Side-chain replacements in a nanobody designed against a putative bacterial pterin-4-alpha-carbinolamine dehydratase

The target was a bacterial protein annotated as a putative pterin-4-alpha-carbinolamine dehydratase. Its site comprised two largely helical stretches, one near the N-terminus and one near the C-terminus, with adjoining loop residues. All structures and changes in binding described here were predicted by computation, and none was measured.

Target sequence: MARMNERQIAAALRSLRGWKRDGGSFRRTFRRKDFAAAMGFVQSVALLAERMDHHPDIDIRWNTVTLVLSTRSEGGITHRDVDLAERINSLS

Starting nanobody, 113 residues: DVQLVESGGGLVQPGGSLRLSCAASESISGIILMAWYRQGPGEQRELVAVILKDGVADYADSVKGRFTISRDNAKNMVYLLMSNLRPEDTAVYYCNRLYGKPWGQGTQVTVSS

The two are predicted to dock like this:
Amino acid sequence: MARMNERQIAAALRSLRGWKRDGGSFRRTFRRKDFAAAMGFVQSVALLAERMDHHPDIDIRWNTVTLVLSTRSEGGITHRDVDLAERINSLS
Amino acid sequence: DVQLVESGGGLVQPGGSLRLSCAASESISGIILMAWYRQGPGEQRELVAVILKDGVADYADSVKGRFTISRDNAKNMVYLLMSNLRPEDTAVYYCNRLYGKPWGQGTQVTVSS
């Protein structure tokens, strides 16, 4: 399916707790106890991403992980980004 | 795991209409994306339609304007209204959360004259 329009994105965000729109992407920052816990969280995200064949940009700063989701091939946000964001939220 | 039971398939003539139903074993009100997929003979399962928690929908180009997905979160039901059916719509239809597992048995739709 193609890139979502503005109405679809707004509707999805109402259900994506903690995620914010950042231009053509979804963004959320997660804080963990320490670096080891942050890396464990990143590993869980990586497993989800590989299963879905859809991968976030991941920024790791000590105990803080920022995830950015978009569909590069479509130039914006797709339902794959929504699904990945929902499943990432379920990891906590 | 949410168990899903698809129903409403059958034999229909080209140009006809059919309404598929999907009953979920647990609440779907918290699931953001529900979807219908189909798998034709010898083909891979393909995404046909998706619907957000609040009812906003999207469709594959091949069915746009002919199919309507809807959901009733209170009854844990998802529906697919198919209109102006064509032989190429012949497939087993499945519902699920987007990228969900496991799959139900599906419901067969056959469009032939």

Numbering ran sequentially along each chain, without an antibody numbering scheme. In the starting model, the nanobody's CDR2 lay along target Met1, Gln8, Ala11, Ala12 and Arg14. CDR3 faced target His79, Arg80, Asp83, Glu86 and Arg87, and CDR1 touched both stretches. Every replacement was made in the nanobody, on the running best, which was initially the starting design.

Trial 1 changed isoleucine 32 to proline in CDR1 and leucine 98 to phenylalanine in CDR3. The result was a large predicted loss, with no reliable model of the complex. Ile32 had rested against target Ser15, Leu16 and Glu86 and made a backbone hydrogen bond to Glu86, while Leu98 had contacted target His79 and Asp83. Proline lacks a backbone NH and may have broken that bond, although the bulkier phenylalanine could also have contributed.

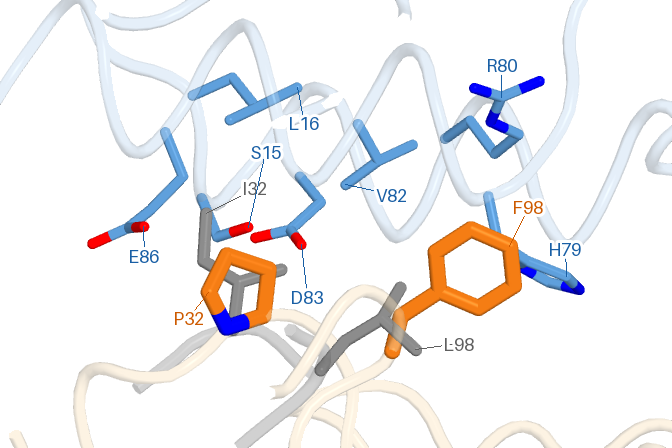
Isoleucine 32 to proline and leucine 98 to phenylalanine near target Ser15, His79, Asp83 and Glu86, with old side chains gray, new ones orange and target residues blue. In every panel, a dashed line is a polar contact in that particular model; a bond that most other predictions lack is treated as absent in the text.

Trial 2 changed leucine 52 to arginine and aspartate 58 to tyrosine, both in CDR2. This design was much less likely to bind, by the model, and could not be placed with confidence. Leu52 had covered target Ala11 and Ala12, and Asp58 had touched target Met1. A long, charged arginine plausibly suited the small nonpolar alanines poorly, but its effect was not separated from the tyrosine's.

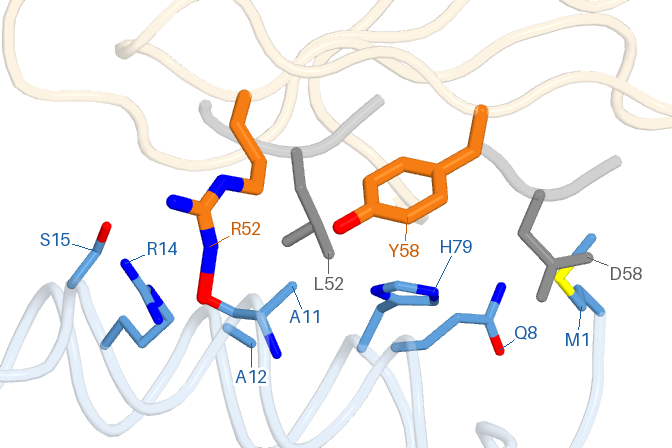
Leucine 52 to arginine and aspartate 58 to tyrosine near target Met1, Ala11 and Ala12.

Trial 3 changed isoleucine 32 to valine and aspartate 58 to glutamine. Predicted affinity rose, and the design became the running best. Val32 gave up contact with target Leu16 but kept Ser15, Glu86 and the backbone hydrogen bond. Gln58 stayed against target Met1 and added a hydrogen bond to the backbone of Ala2. Glutamine is longer than aspartate and can donate such a bond, which may explain the gain, although the pair was tested only together.

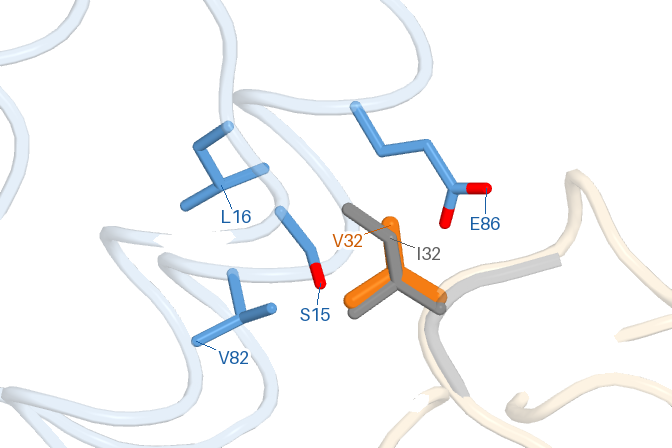
Isoleucine 32 to valine near target Ser15, Leu16 and Glu86.

Trial 4 changed aspartate 54 to arginine and alanine 57 to threonine in CDR2. The pair was expected to hurt substantially. Asp54 had formed a salt bridge with target Arg14, whereas Arg54 put a positive charge against that same residue. Position 57 kept its backbone hydrogen bond to target Gln8, so the switch from attraction to repulsion was the likelier cause.

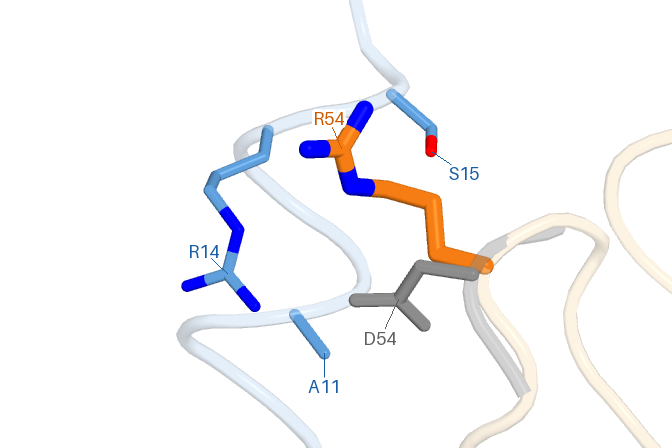
Aspartate 54 to arginine near target Ala11, Arg14 and Ser15.

Trial 5 changed valine 56 to tryptophan in CDR2 and arginine 97 to aspartate in CDR3. Predicted affinity fell sharply, and no dependable binding arrangement emerged. Val56 had fitted against target Gln8 and Ala11, where tryptophan may have been too large. Arg97 had formed a salt bridge with target Glu86 while lying close to Arg87. Aspartate would remove the like-charge pairing with Arg87 but create one with Glu86, so either replacement could have been responsible.

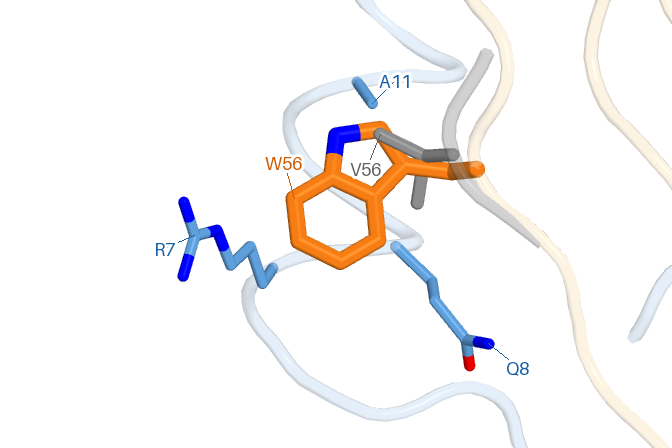
Valine 56 to tryptophan near target Arg7, Gln8 and Ala11.

Trial 6 changed glutamine 58 back to aspartate and leucine 98 to proline. The design ranked worse. Asp58 touched target Met1, Gln8 and His79 but lacked the hydrogen bond to Ala2. Pro98 exchanged contact with target His79 for Asp83 and lost leucine's backbone hydrogen bond to Arg87. Nanobody Ala57 also lost its bond to target Gln8, and nanobody Tyr99 its contact with target Asp83, suggesting that both loops had been disturbed.

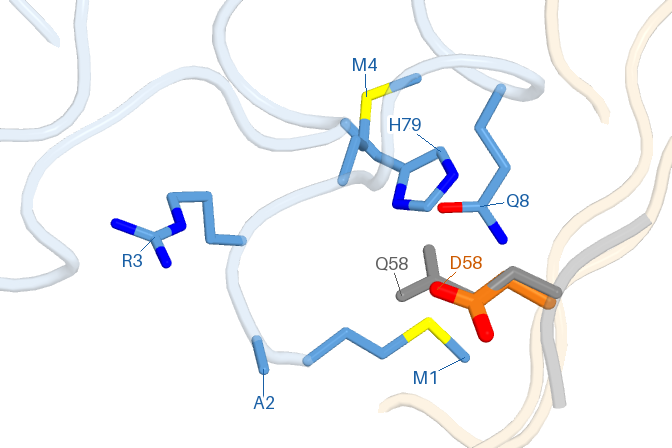
Glutamine 58 to aspartate near target Met1, Ala2, Gln8 and His79.

Trial 7 changed valine 56 to isoleucine and alanine 57 to leucine. A large predicted loss followed. Ile56 only grazed target Gln8 and no longer met Ala11, which also lost contact with nanobody Leu52. The backbone hydrogen bond from position 57 to Gln8 survived. The added bulk at one or both positions appeared to prevent CDR2 from sitting closely on the helix.

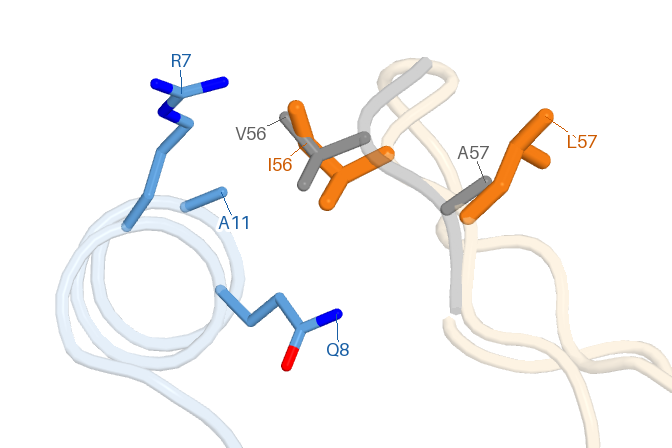
Valine 56 to isoleucine and alanine 57 to leucine near target Arg7, Gln8 and Ala11.

Trial 8 changed lysine 53 to phenylalanine in CDR2 and tyrosine 99 to lysine in CDR3. By the model, binding became far less likely, and the nanobody's position was uncertain. Lys53 had only brushed target Ser15. In the running best, Tyr99 lay against target His79, Arg80 and Asp83 and hydrogen-bonded to His79. Lysine may have been repelled by Arg80, although a contribution from Phe53 could not be excluded.

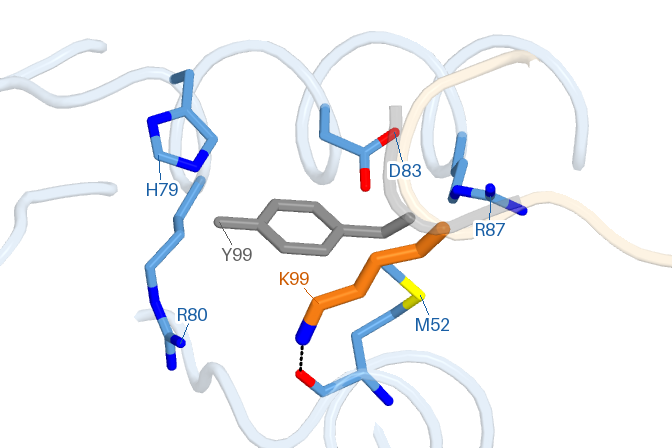
Tyrosine 99 to lysine near target His79, Arg80, Asp83 and Arg87.

Trial 9 changed glycine 100 to threonine in CDR3. This was expected to help, and the design became the running best. Glycine had made only marginal contact with target Arg87, whereas Thr100 formed a hydrogen bond with it. The gain belonged to this replacement alone and probably reflected the new bond, since a small hydroxyl-bearing residue is a suitable partner for arginine.

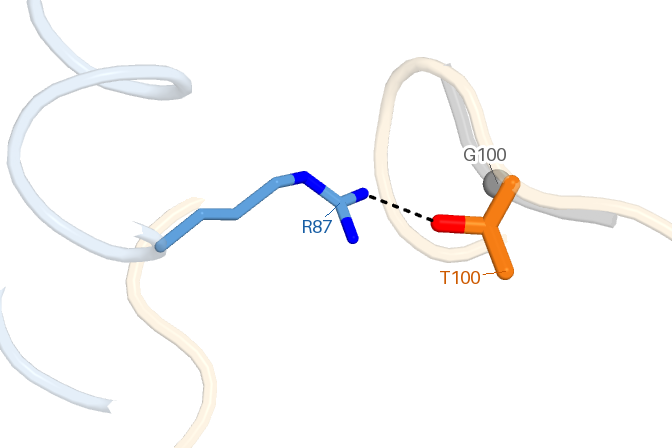
Glycine 100 to threonine beside target Arg87.

Trial 10 changed tyrosine 59 to phenylalanine in CDR2 and tyrosine 99 to threonine. Predicted affinity was essentially unchanged, and the running best was retained. Position 59 remained at the fringe of target Met1. Thr99 gave up the tyrosine's interactions but hydrogen-bonded to target Asp83, which nanobody Leu98 now also touched. These changes may have balanced, suggesting that position 99 did not need an aromatic ring.

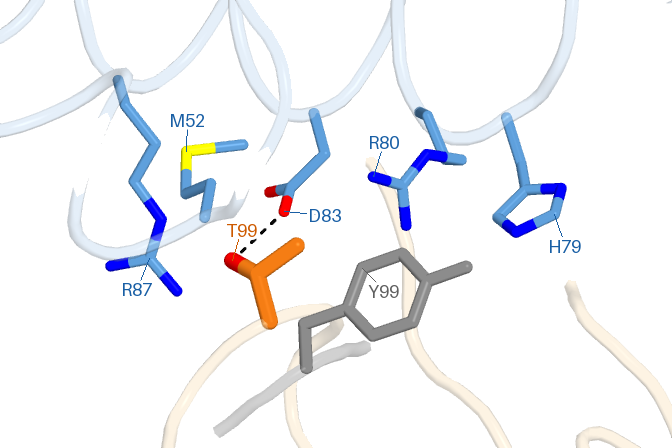
Tyrosine 99 to threonine near target His79, Arg80 and Asp83.

Trial 11 changed leucine 33 to phenylalanine in CDR1 and tyrosine 59 to glutamate. The design ranked far worse, and its complex could not be modelled reliably. Leu33 had nestled against target His79, Val82 and Asp83, while Tyr59 had hardly reached the target. Crowding by the ring at position 33 was a plausible cause, though the new charge at 59 was not tested separately.

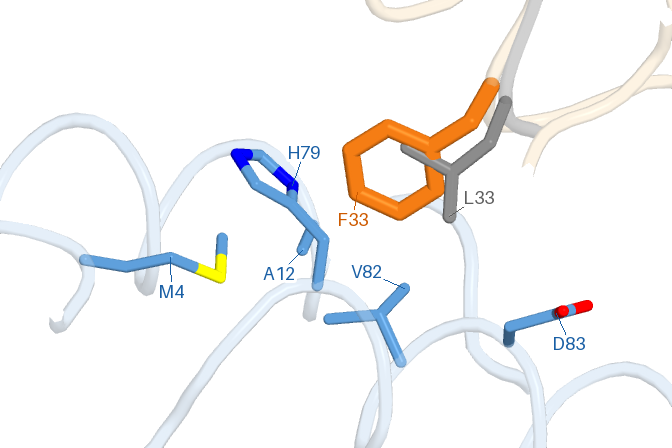
Leucine 33 to phenylalanine near target His79, Val82 and Asp83.

Trial 12 changed aspartate 54 to isoleucine and leucine 98 to tryptophan. Predicted affinity dropped steeply, with no trustworthy placement of the nanobody. Isoleucine could not maintain the salt bridge to target Arg14, and tryptophan was much larger than the leucine that had touched target His79. Both resembled replacements in earlier predicted losses, and neither could be singled out.

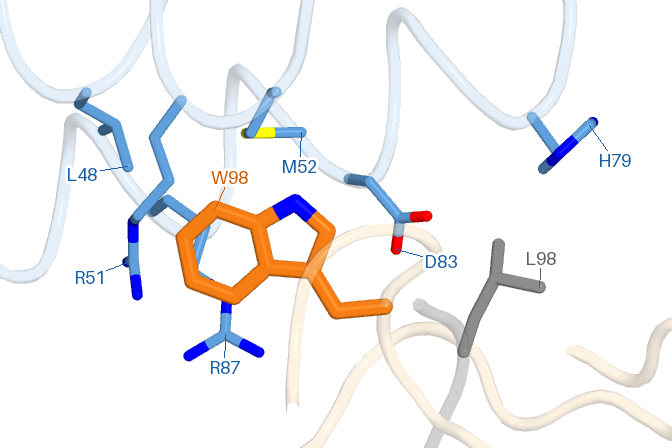
Leucine 98 to tryptophan near target His79, Asp83 and Arg87.

Trial 13 changed leucine 33 to isoleucine and valine 50 to serine in CDR2. Together they were expected to hurt greatly, and the model settled on no convincing complex. Isoleucine branches closer to the backbone than leucine and may have fitted target His79, Val82 and Asp83 less well. Serine, for its part, removed nonpolar surface that Val50 had offered to target Met1.

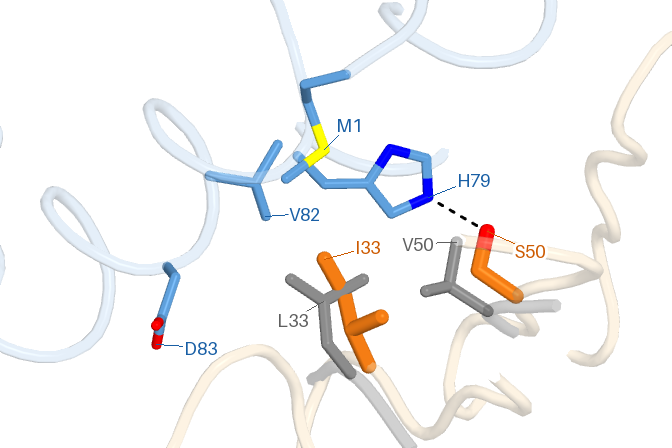
Leucine 33 to isoleucine and valine 50 to serine near target Met1, His79, Val82 and Asp83.

Trial 14 changed tyrosine 59 to glycine. The design ranked about level with the running best and was not carried forward. Position 59 still scarcely reached target Met1, while nanobody Lys53 settled against target Ser15. That the whole side chain could be removed suggested that it contributed little to the interface.

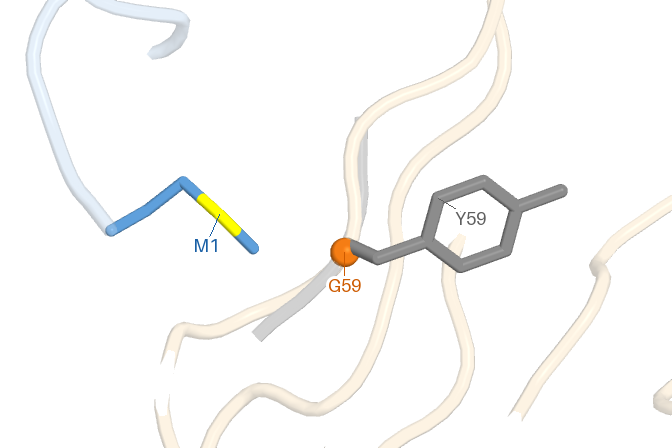
Tyrosine 59 to glycine near target Met1.

Trial 15 changed leucine 98 to valine. There was no appreciable predicted gain or loss, and leucine was retained. Val98 touched target Asp83 instead of His79 and kept the backbone hydrogen bond to Arg87. Nanobody Lys53 gained contact with target Ser15, and nanobody Gln58 bonded to the backbone of target Arg3. A smaller aliphatic residue thus seemed to be tolerated, but the added contacts brought no evident benefit.

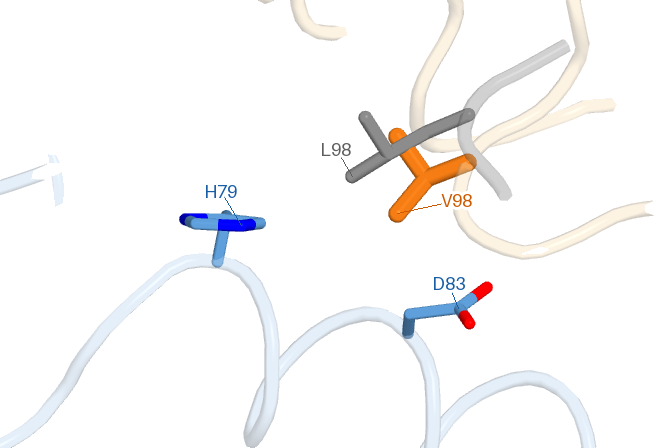
Leucine 98 to valine near target His79 and Asp83.

Trial 16 changed leucine 98 to isoleucine and tyrosine 99 to aspartate. The design was more likely to bind, by the model, and became the running best. Ile98 contacted both target His79 and Asp83, although the backbone hydrogen bond to Arg87 was lost. Asp99 traded the tyrosine's contacts for a salt bridge with target Arg80, and nanobody Gln58 again bonded to the backbone of target Arg3. Charge pairing with Arg80 would fit the outcomes with lysine and threonine at position 99, but the aspartate's share was not isolated.

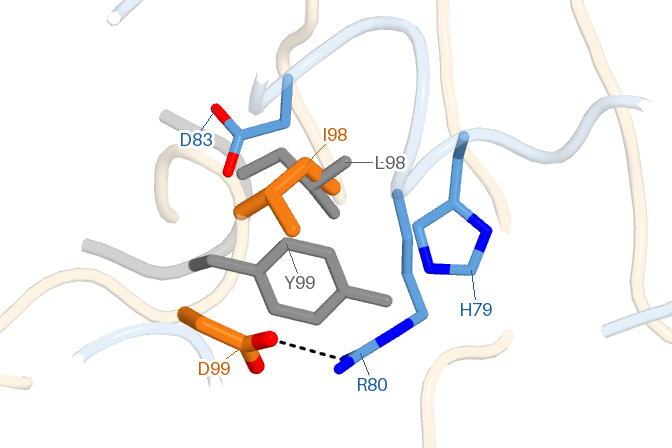
Leucine 98 to isoleucine and tyrosine 99 to aspartate near target His79, Arg80 and Asp83.

The design from trial 16 was the best overall. It carried Val32, Gln58, Ile98, Asp99 and Thr100, had a confidently modelled interface, and showed a large predicted gain over the starting design.

Final nanobody: DVQLVESGGGLVQPGGSLRLSCAASESISGIVLMAWYRQGPGEQRELVAVILKDGVAQYADSVKGRFTISRDNAKNMVYLLMSNLRPEDTAVYYCNRIDTKPWGQGTQVTVSS

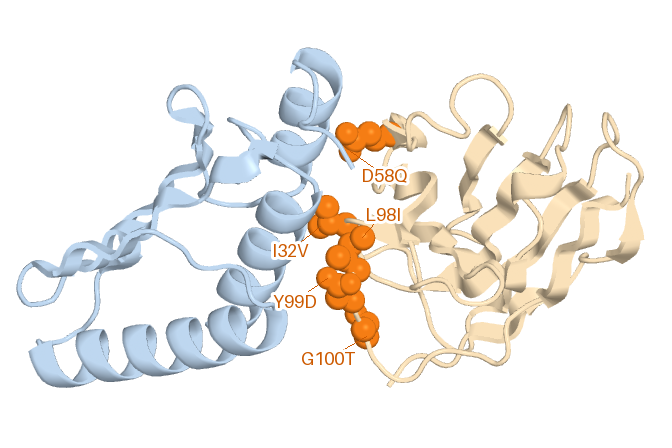
The whole final complex, with the target pale blue, the nanobody pale orange and side chains that differ from the start as orange spheres.

The predictions favored a binder that answered the target's charges, with nanobody Asp54 facing target Arg14, Asp99 facing Arg80 and Arg97 facing Glu86. They also favored neutral hydrogen-bonding residues, with nanobody Gln58 at the backbone of target Ala2 and Arg3, and Thr100 at Arg87. The best design preserved backbone bonds from nanobody Val32 to target Glu86 and from Ala57 to Gln8.

Elsewhere the predictions favored modest aliphatic side chains. Nanobody Leu47 and Val50 met target Met1, Leu52 and Val56 covered the helix around Ala11, and Leu33 and Ile98 lay against His79 and Asp83. Position 59 appeared to matter little. Although most evidence came from paired replacements, the predictions argued against positive charge at nanobody positions 52, 54 and 99, negative charge at 97, proline at 32 or 98, and added bulk at 33, 56, 57 or 98.